Scientist: The target is a DUF779 domain-containing protein from Actinomycetes: MEPTVEGEDFSRVAFTRAALTQIQRLIDRNGPLMFHQSGGCCDGSSPMCFPAGDFLTGDADVRMGHVEVPLPDGSTSPLDFWMSREQFAYWRHTHLTIDLVDGRGGGFSLESPDGKRFLTRSRMLED

The starting binder is a nanobody, numbered sequentially rather than by an antibody scheme: QLQLVESGGGLVQPGGSLRLSCEASGFAYIIGKIYWYRQAPGKQRELVAFIYLAGSTDYADSVKGRFTISRDNAKNTVYLQMNSLRPEDTAIYYCAKILYYRFGPIFYWGKGTPVTVSS

Predicted starting complex, target first:
């Protein structure tokens, strides 16, 4: 994803092919999406996937990245990944890769009815 | 400020049809996912249908095949076409928006539009 944190020029968030395929399916069903990571302390946590604008963001949130998701018709759909400032302080030295696994997602997360769950995989950023 | 205003309710005979409207106003962008709920006297509000911004829909089992939800994004309006109405469909019909924040969901309700199905 493109960097969106002020003063940074490096990517903090990426998606696996499996996650991107599910994102494209959800966009076809729902329209534009957003992600928000408000909790979870460790590798293996789950970000929540919402319709764009349905999670209310404010001063307590950090936009971690942006991507224009390619669609089969040649158009794109904007996608932002948000994190709470509390979580950003914890994750600030890591790169996050969002994967997709089988299982029950978070209650309101859009992938949950498909029997899927988004999953965070982390690695340390190198200076 | 988000406002939702329902209209189109009324009295109708069993087997009849009504079309409800939900007009959204008071915000900068086209409203996304919208729900229709209904509340019969003495009962809790129950989900009837919802529609995503892109137009995908879902329905409660009790109304599948009879009700159709649709939207006109240019007018920021969502519709509920109700066909083959039954006395059990008698209720106040509400449109709703659910927004989320770190502490959970917030429901925004319209004022409701009453529907009565009787002979």
């Amino acid at each position: 994803m493109e960097p969106t944190v002020e003063g940074e020029d490096f990517s903090r968030v990426a998606f696996t092919r499996a996650a991107l395929t599910q994102i494209q399916r959800l966009i076809d069903r729902n329209g534009p999406l957003m992600f928000h990571q408000s909790g979870g302390c460790c590798d293996g946590s789950s970000p929540m996937c919402f319709p764009a604008g349905d999670f209310l963001t404010g001063d307590a949130d950090v936009r971690m990245g942006h991507v224009e998701v390619p669609l089969p018709d040649g158009s794109t759909s904007p996608l932002d990944f948000w994190m709470s400032r509390e979580q950003f302080a914890y994750w600030r030295h890591t790169h996050l890769t969002i994967d997709l696994v089988d299982g029950r997602g978070g209650g309101f997360s859009l992938e949950s009815p498909d029997g899927k769950r988004f999953l965070t995989r982390s690695r340390m950023l190198e200076d | 400020q988000l406002q939702l205003v329902e209209s189109g309710g009324g009295l109708v005979q069993p087997g009849g049809s009504l079309r409800l409207s939900c007009e959204a106003s008071g915000f900068a962008y086209i409203i996304g996912k919208i729900y229709w709920y209904r509340q019969a006297p003495g009962k809790q509000r129950e989900l009837v249908a919802f529609i995503y911004l892109a137009g995908s829909t879902d329905y409660a089992d009790s109304v599948k095949g009879r009700f159709t939800i649709s939207r006109d994004n240019a007018k920021n309006t969502v519709y509920l076409q109700m066909n083959s109405l039954r006395p059990e469909d008698t209720a106040i019909y509400y449109c709703a928006k659910i927004l989320y924040y770190r502490f959970g969901p917030i429901f925004y309700w319209g004022k409701g539009t009453p529907v009565t199905v009787s002979s």

Where does it sit?

Colleague: Its CDR2 loop meets a target helix at R29 and N30, while CDR3 lies against target F50, D54, F55, L56 and F108. All structures and binding effects here are computed, not measured, and may be mistaken.

Scientist: That design is our first template. Binder L53 grazes target N30 and P32, and K97 forms a salt bridge with target D54. Is L53N/K97H likely to strengthen binding?

Colleague: No, it probably weakens it greatly. No reliable pose emerges. Histidine, shorter and mostly uncharged, may lose the bridge, though L53N could contribute.

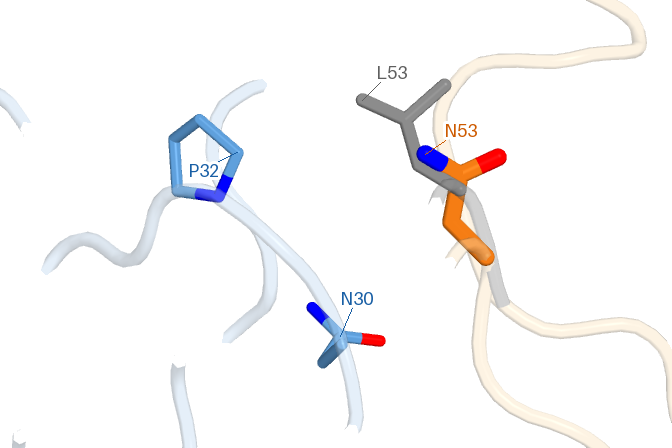
L53N beside target N30 and P32, with the old side chain gray, the new orange and target residues blue. These views use one predicted model apiece and draw its polar contacts as dashes; the text follows the consensus of the predictions, so the two can differ.

Scientist: Binder Y52 contacts target N30 and L110, S56 hydrogen-bonds to target R29's backbone, and Y100 rests against target F50, D54, F55 and F108. Would you expect Y52W/S56N/Y100L to help engagement?

Colleague: No, it should hinder it severely. The binder cannot be placed confidently. Losing a ring among three phenylalanines is one possible cause.

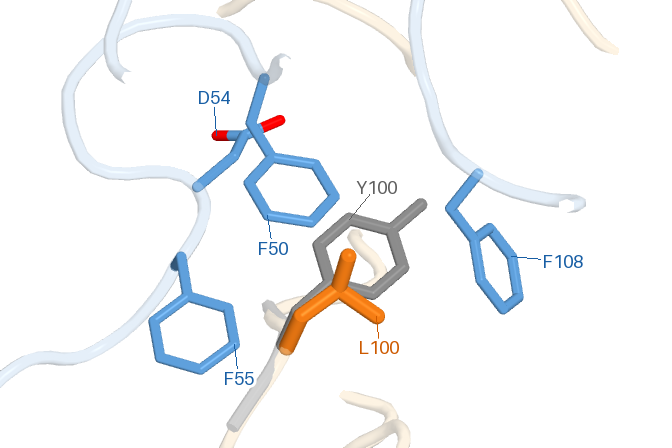
Y100L with target F50, D54, F55 and F108.

Scientist: Binder Y100 also makes backbone hydrogen bonds with target D54 and L56, while R102 brushes target F55. Can you explain the effect of Y100F/R102H on recognition?

Colleague: Predicted recognition improves, making this the template. F100 keeps tyrosine's contacts, H102 meets target A60, and binder Y101 gains target L56. The hydrophobic patch may prefer a ring without a hydroxyl, but either substitution could be responsible.

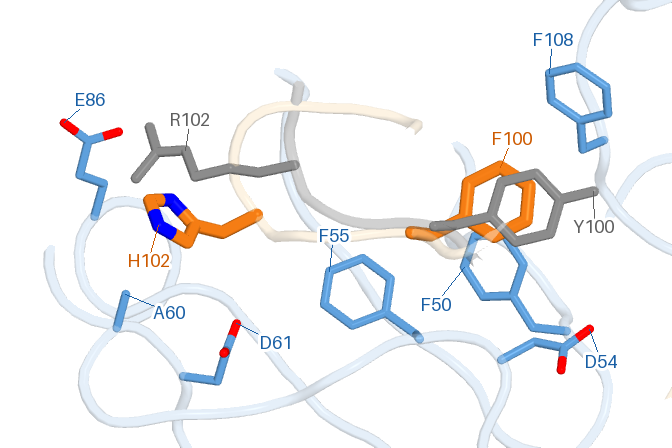
Y100F/R102H with target F50, D54, F55, A60 and F108.

Scientist: Binder S56 bonds to target R29's backbone, and H102 touches target A60. Rate S56E/H102R: helps, hurts, or neutral?

Colleague: Neutral in the prediction, so the template stays. E56 forms a salt bridge with target R29, and R102 retains target A60. Binder A54's backbone bond moves from target N30 to R29, while Y101 loses target L56. Gains and losses may cancel.

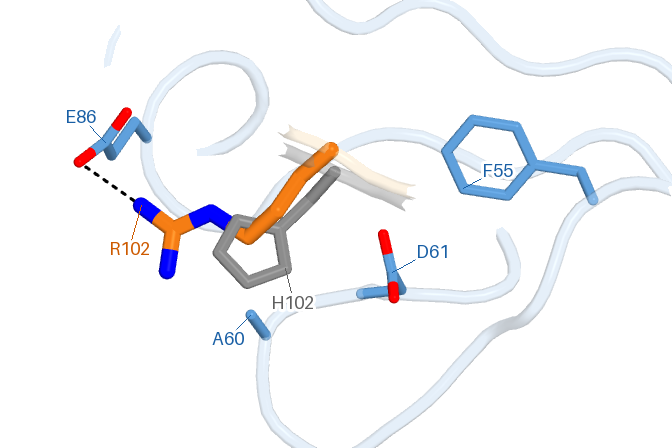
H102R with target F55, A60, D61 and E86.

Scientist: Binder I31 has no stable contact, and K33 skims target P51, D54 and L110. How does I31Y/K33R alter recognition?

Colleague: Modelled recognition worsens. Y31 reaches target P32 and A52, but binder Y52 loses target R29, and A54 its bond to target N30. Those CDR2 losses may outweigh the gain.

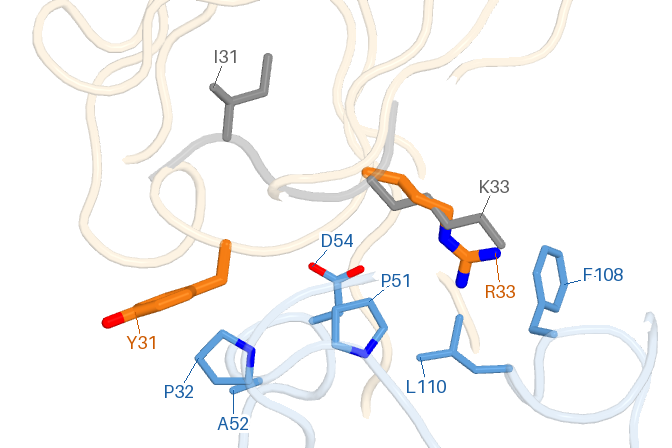
I31Y/K33R with target P32, P51, A52 and D54.

Scientist: Binder A54 bonds to target N30, I98 contacts target F108, and L99 lies against target D54 and L56. Does A54I/I98L/L99V make binding less effective?

Colleague: Yes, it is predicted to be far less effective, with no dependable pose. All three stay hydrophobic, so shape may be the problem.

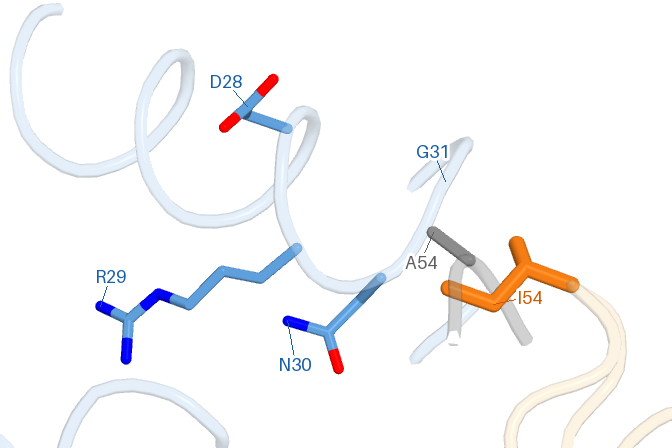
A54I with target D28, R29, N30 and G31.

Scientist: Binder I98 and L99 have those same contacts, and H102 touches target A60. Is I98V/L99I/H102F likely to strengthen binding?

Colleague: No, it probably weakens it. F102 keeps target A60, but V98 loses target F108 and I99 loses target D54. Shortening or rebranching these side chains may loosen the fit.

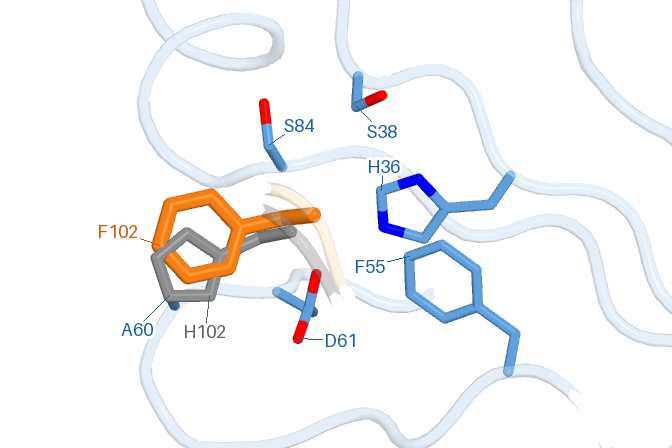
H102F with target F55, A60, D61 and S84.

Scientist: Binder S56 bonds to target R29, T57 has no lasting contact, and Y101 leans on target L56. Would you expect S56E/T57A/Y101S to help engagement?

Colleague: Yes, it should help, and it becomes the template. E56 pairs with target R29, A57 stays clear, and S101 grazes target F55. Binder A54's bond shifts to target R29, and L53 settles against target N30. Charge pairing may contribute, though the neutral S56E/H102R variant has it too.

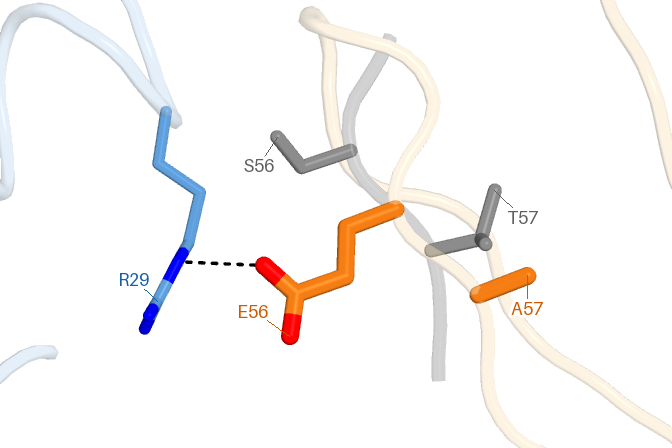
S56E/T57A with target R29.

Scientist: Binder A54 now sits against target R29, and F100 against target F50, F55 and F108. Help me understand how A54H/F100I affects recognition.

Colleague: It is expected to suffer greatly. H54 bonds to target D28's backbone instead of R29's, while I100 keeps the same partners. Isoleucine may fill the aromatic patch less well, though the effects aren't separable.

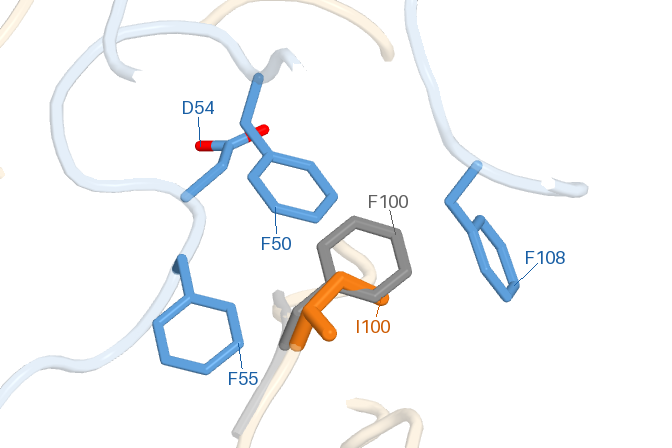
F100I with target F50, D54, F55 and F108.

Scientist: Binder I34 lacks stable contacts, and A54 bonds to target R29. H102 now touches target F55, A60 and S84 and hydrogen-bonds to D61. How would you rate I34M/A54N/H102R?

Colleague: Probably neutral, leaving the template unchanged. M34 stays clear, and N54 preserves the backbone bond. R102 keeps target A60 and forms a salt bridge with target E86, perhaps offsetting histidine's lost contacts.

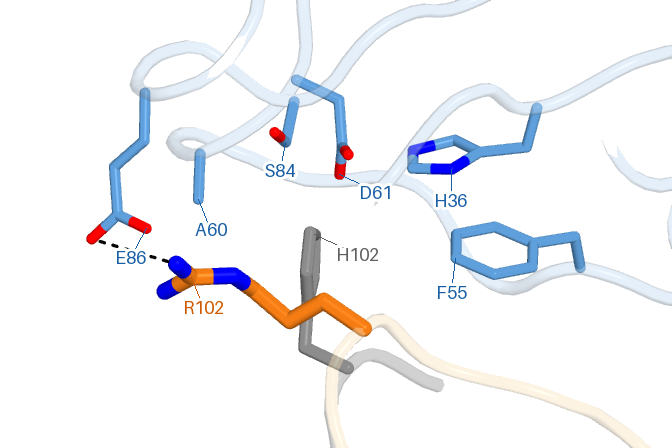
H102R with target F55, A60, D61, S84 and E86.

Scientist: Binder F100 occupies the target's phenylalanine patch, and S101 brushes target F55. How does F100T/S101R alter recognition?

Colleague: Predicted recognition worsens sharply. R101 gains target L56, but T100 loses target F108, and binder H102 loses target S84. T100's backbone bonds persist, suggesting they cannot replace a ring's broad surface.

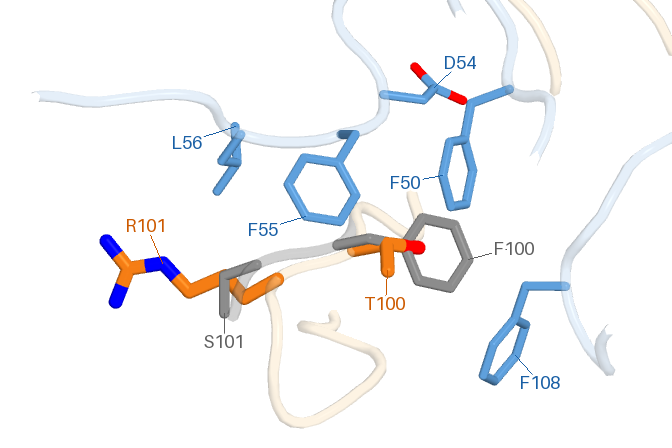
F100T/S101R with target F50, F55, L56 and F108.

Scientist: Binder Y29 skims target G53, and E56 pairs with target R29. Does Y29T/E56Y render the binder less effective?

Colleague: Yes, according to the prediction. T29 has no stable contact, and Y56 touches target R29 without a salt bridge. Losing the charge may matter, even though binder Y52 gains target L110.

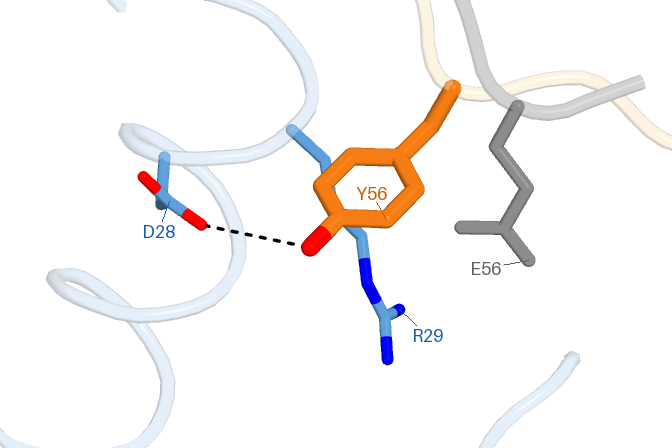
E56Y with target D28 and R29.

Scientist: Binder I98 now only grazes target D54 and F108, while F100 fills the aromatic patch. Is I98A/F100I likely to strengthen binding?

Colleague: No, it probably weakens it greatly. I100 retains its partners, but A98 leaves target F108 and binder H102 loses target S84. Again, the missing ring is a plausible cause.

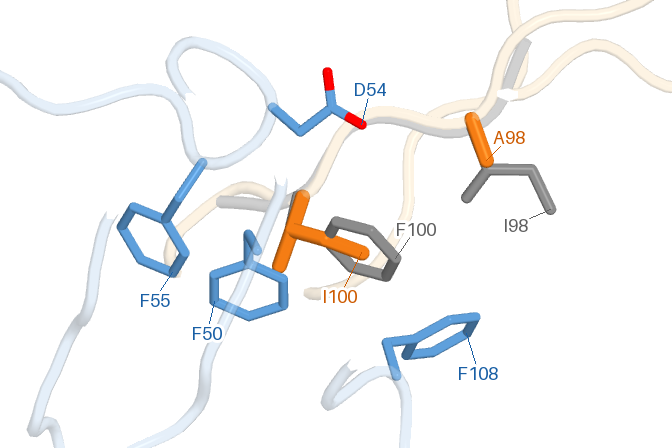
I98A/F100I with target F50, D54, F55 and F108.

Scientist: Binder L53 contacts target N30, L99 meets target D54 and L56, and P105 rests on target F108. Would you expect L53Y/L99K/P105L to help engagement?

Colleague: No, it should hinder it. Those contacts survive and Y53 adds target G31, so contacts don't explain this. Proline's rigidity might support CDR3.

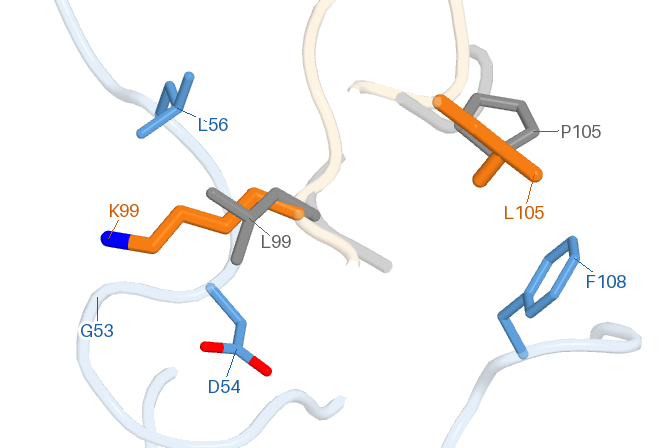
L99K/P105L with target D54, L56 and F108.

Scientist: Binder K97 pairs with target D54, and P105 touches target F108. Can you explain what K97N/P105L does to recognition?

Colleague: Modelled recognition suffers severely, and no trustworthy pose remains. Both variants replacing K97 end this way, suggesting its salt bridge is an anchor, although neither changes it alone.

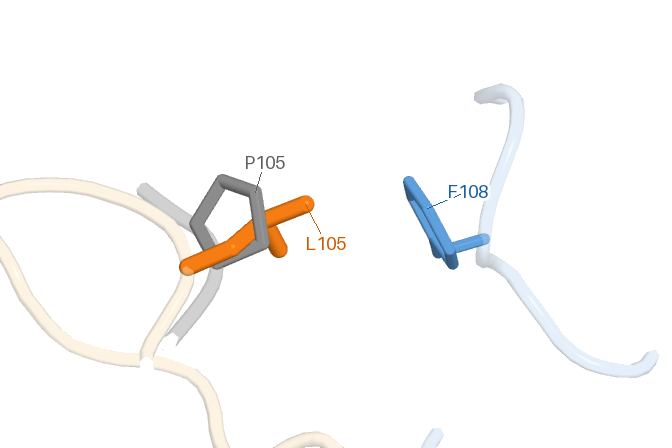
P105L with target F108.

Scientist: Binder L53 touches target N30, A54 meets target R29, and H102 contacts target F55, A60, D61 and S84. Rate L53Y/A54G/H102R: helps, hurts, or neutral?

Colleague: It likely hurts. Y53 adds target G31, but G54 keeps only its backbone bond, and R102 only target A60. Thinner packing may be the cost.

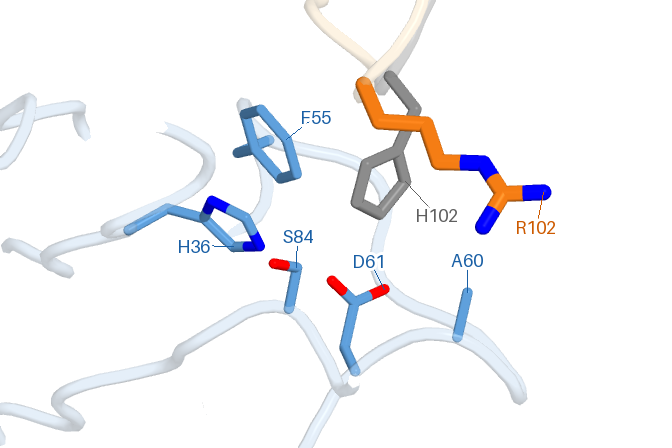
H102R with target F55, A60, D61 and S84.

Scientist: Binder I31 still lacks a steady partner, and L53 rests on target N30. How does I31Y/L53Y alter recognition?

Colleague: Predicted recognition improves, and this becomes the template. Y31 covers target P32 and A52, and Y53 spans target N30 and G31. Binder G32 gains a backbone bond with target N30, though H102 loses target A60. Flat rings plausibly suit these small residues. Both substitutions also appear in poorer variants, so context seems to matter.

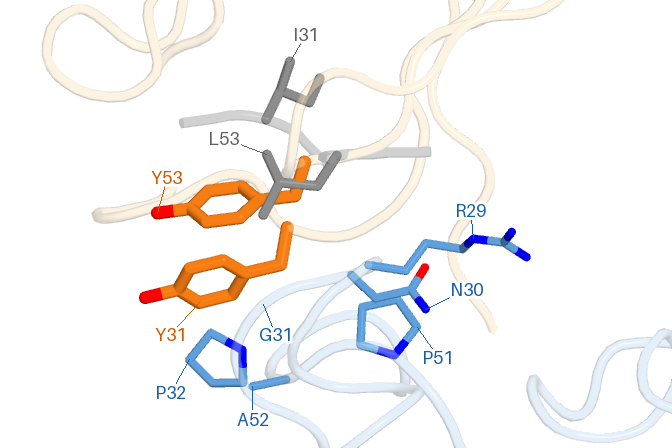
I31Y/L53Y with target N30, G31, P32 and A52.

Scientist: Binder Y53 spans target N30 and G31, E56 pairs with target R29, and H102 engages target F55, D61 and S84. Does Y53F/E56G/H102R make binding less effective?

Colleague: Yes, that is the prediction. F53 loses target G31, G56 forfeits the salt bridge, and R102 merely brushes target F55 and A60. Binder A54's backbone bond also disappears. These losses probably add up.

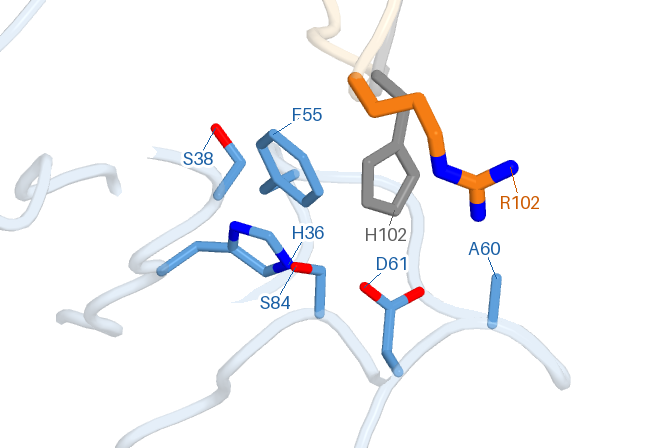
H102R with target H36, S38, F55, A60, D61 and S84.

Scientist: Which design is best overall?

Colleague: The one carrying I31Y/L53Y/S56E/T57A/Y100F/Y101S/R102H, predicted to be far better than the start, with a confidently modelled interface: QLQLVESGGGLVQPGGSLRLSCEASGFAYIYGKIYWYRQAPGKQRELVAFIYYAGEADYADSVKGRFTISRDNAKNTVYLQMNSLRPEDTAIYYCAKILFSHFGPIFYWGKGTPVTVSS

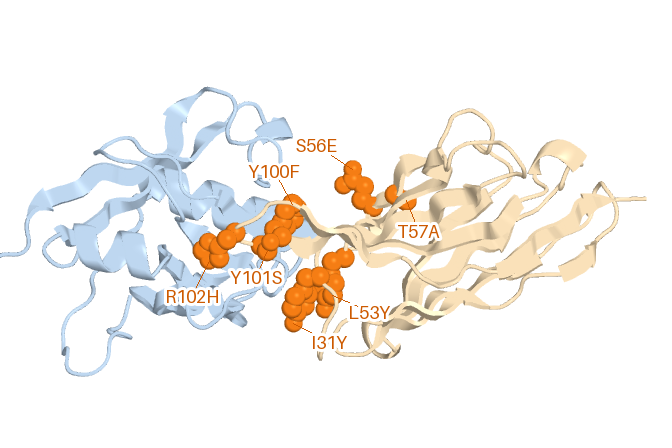
The final complex, with the target pale blue, the binder pale orange and substituted side chains as orange spheres.

Scientist: What does this target want from a binder?

Colleague: Since substitutions come in groups, individual preferences are inferences. In CDR3, the predictions favor a positive K97 opposite target D54, and an aromatic F100 against target F50, F55 and F108, its backbone bonded to target D54 and L56. They favor retaining binder I98, L99 and P105, with H102 hydrogen-bonding to target D61.

Around the target helix, they favor an acidic binder E56 and a compact A54 against target R29, plus binder Y31 and Y53 together covering target N30, G31, P32 and A52.

Above all, they argue against removing the binder's charge at 97 or its ring at 100. Reshaping the neighboring hydrophobic side chains or trimming CDR2 contact residues to glycine also looks unfavorable.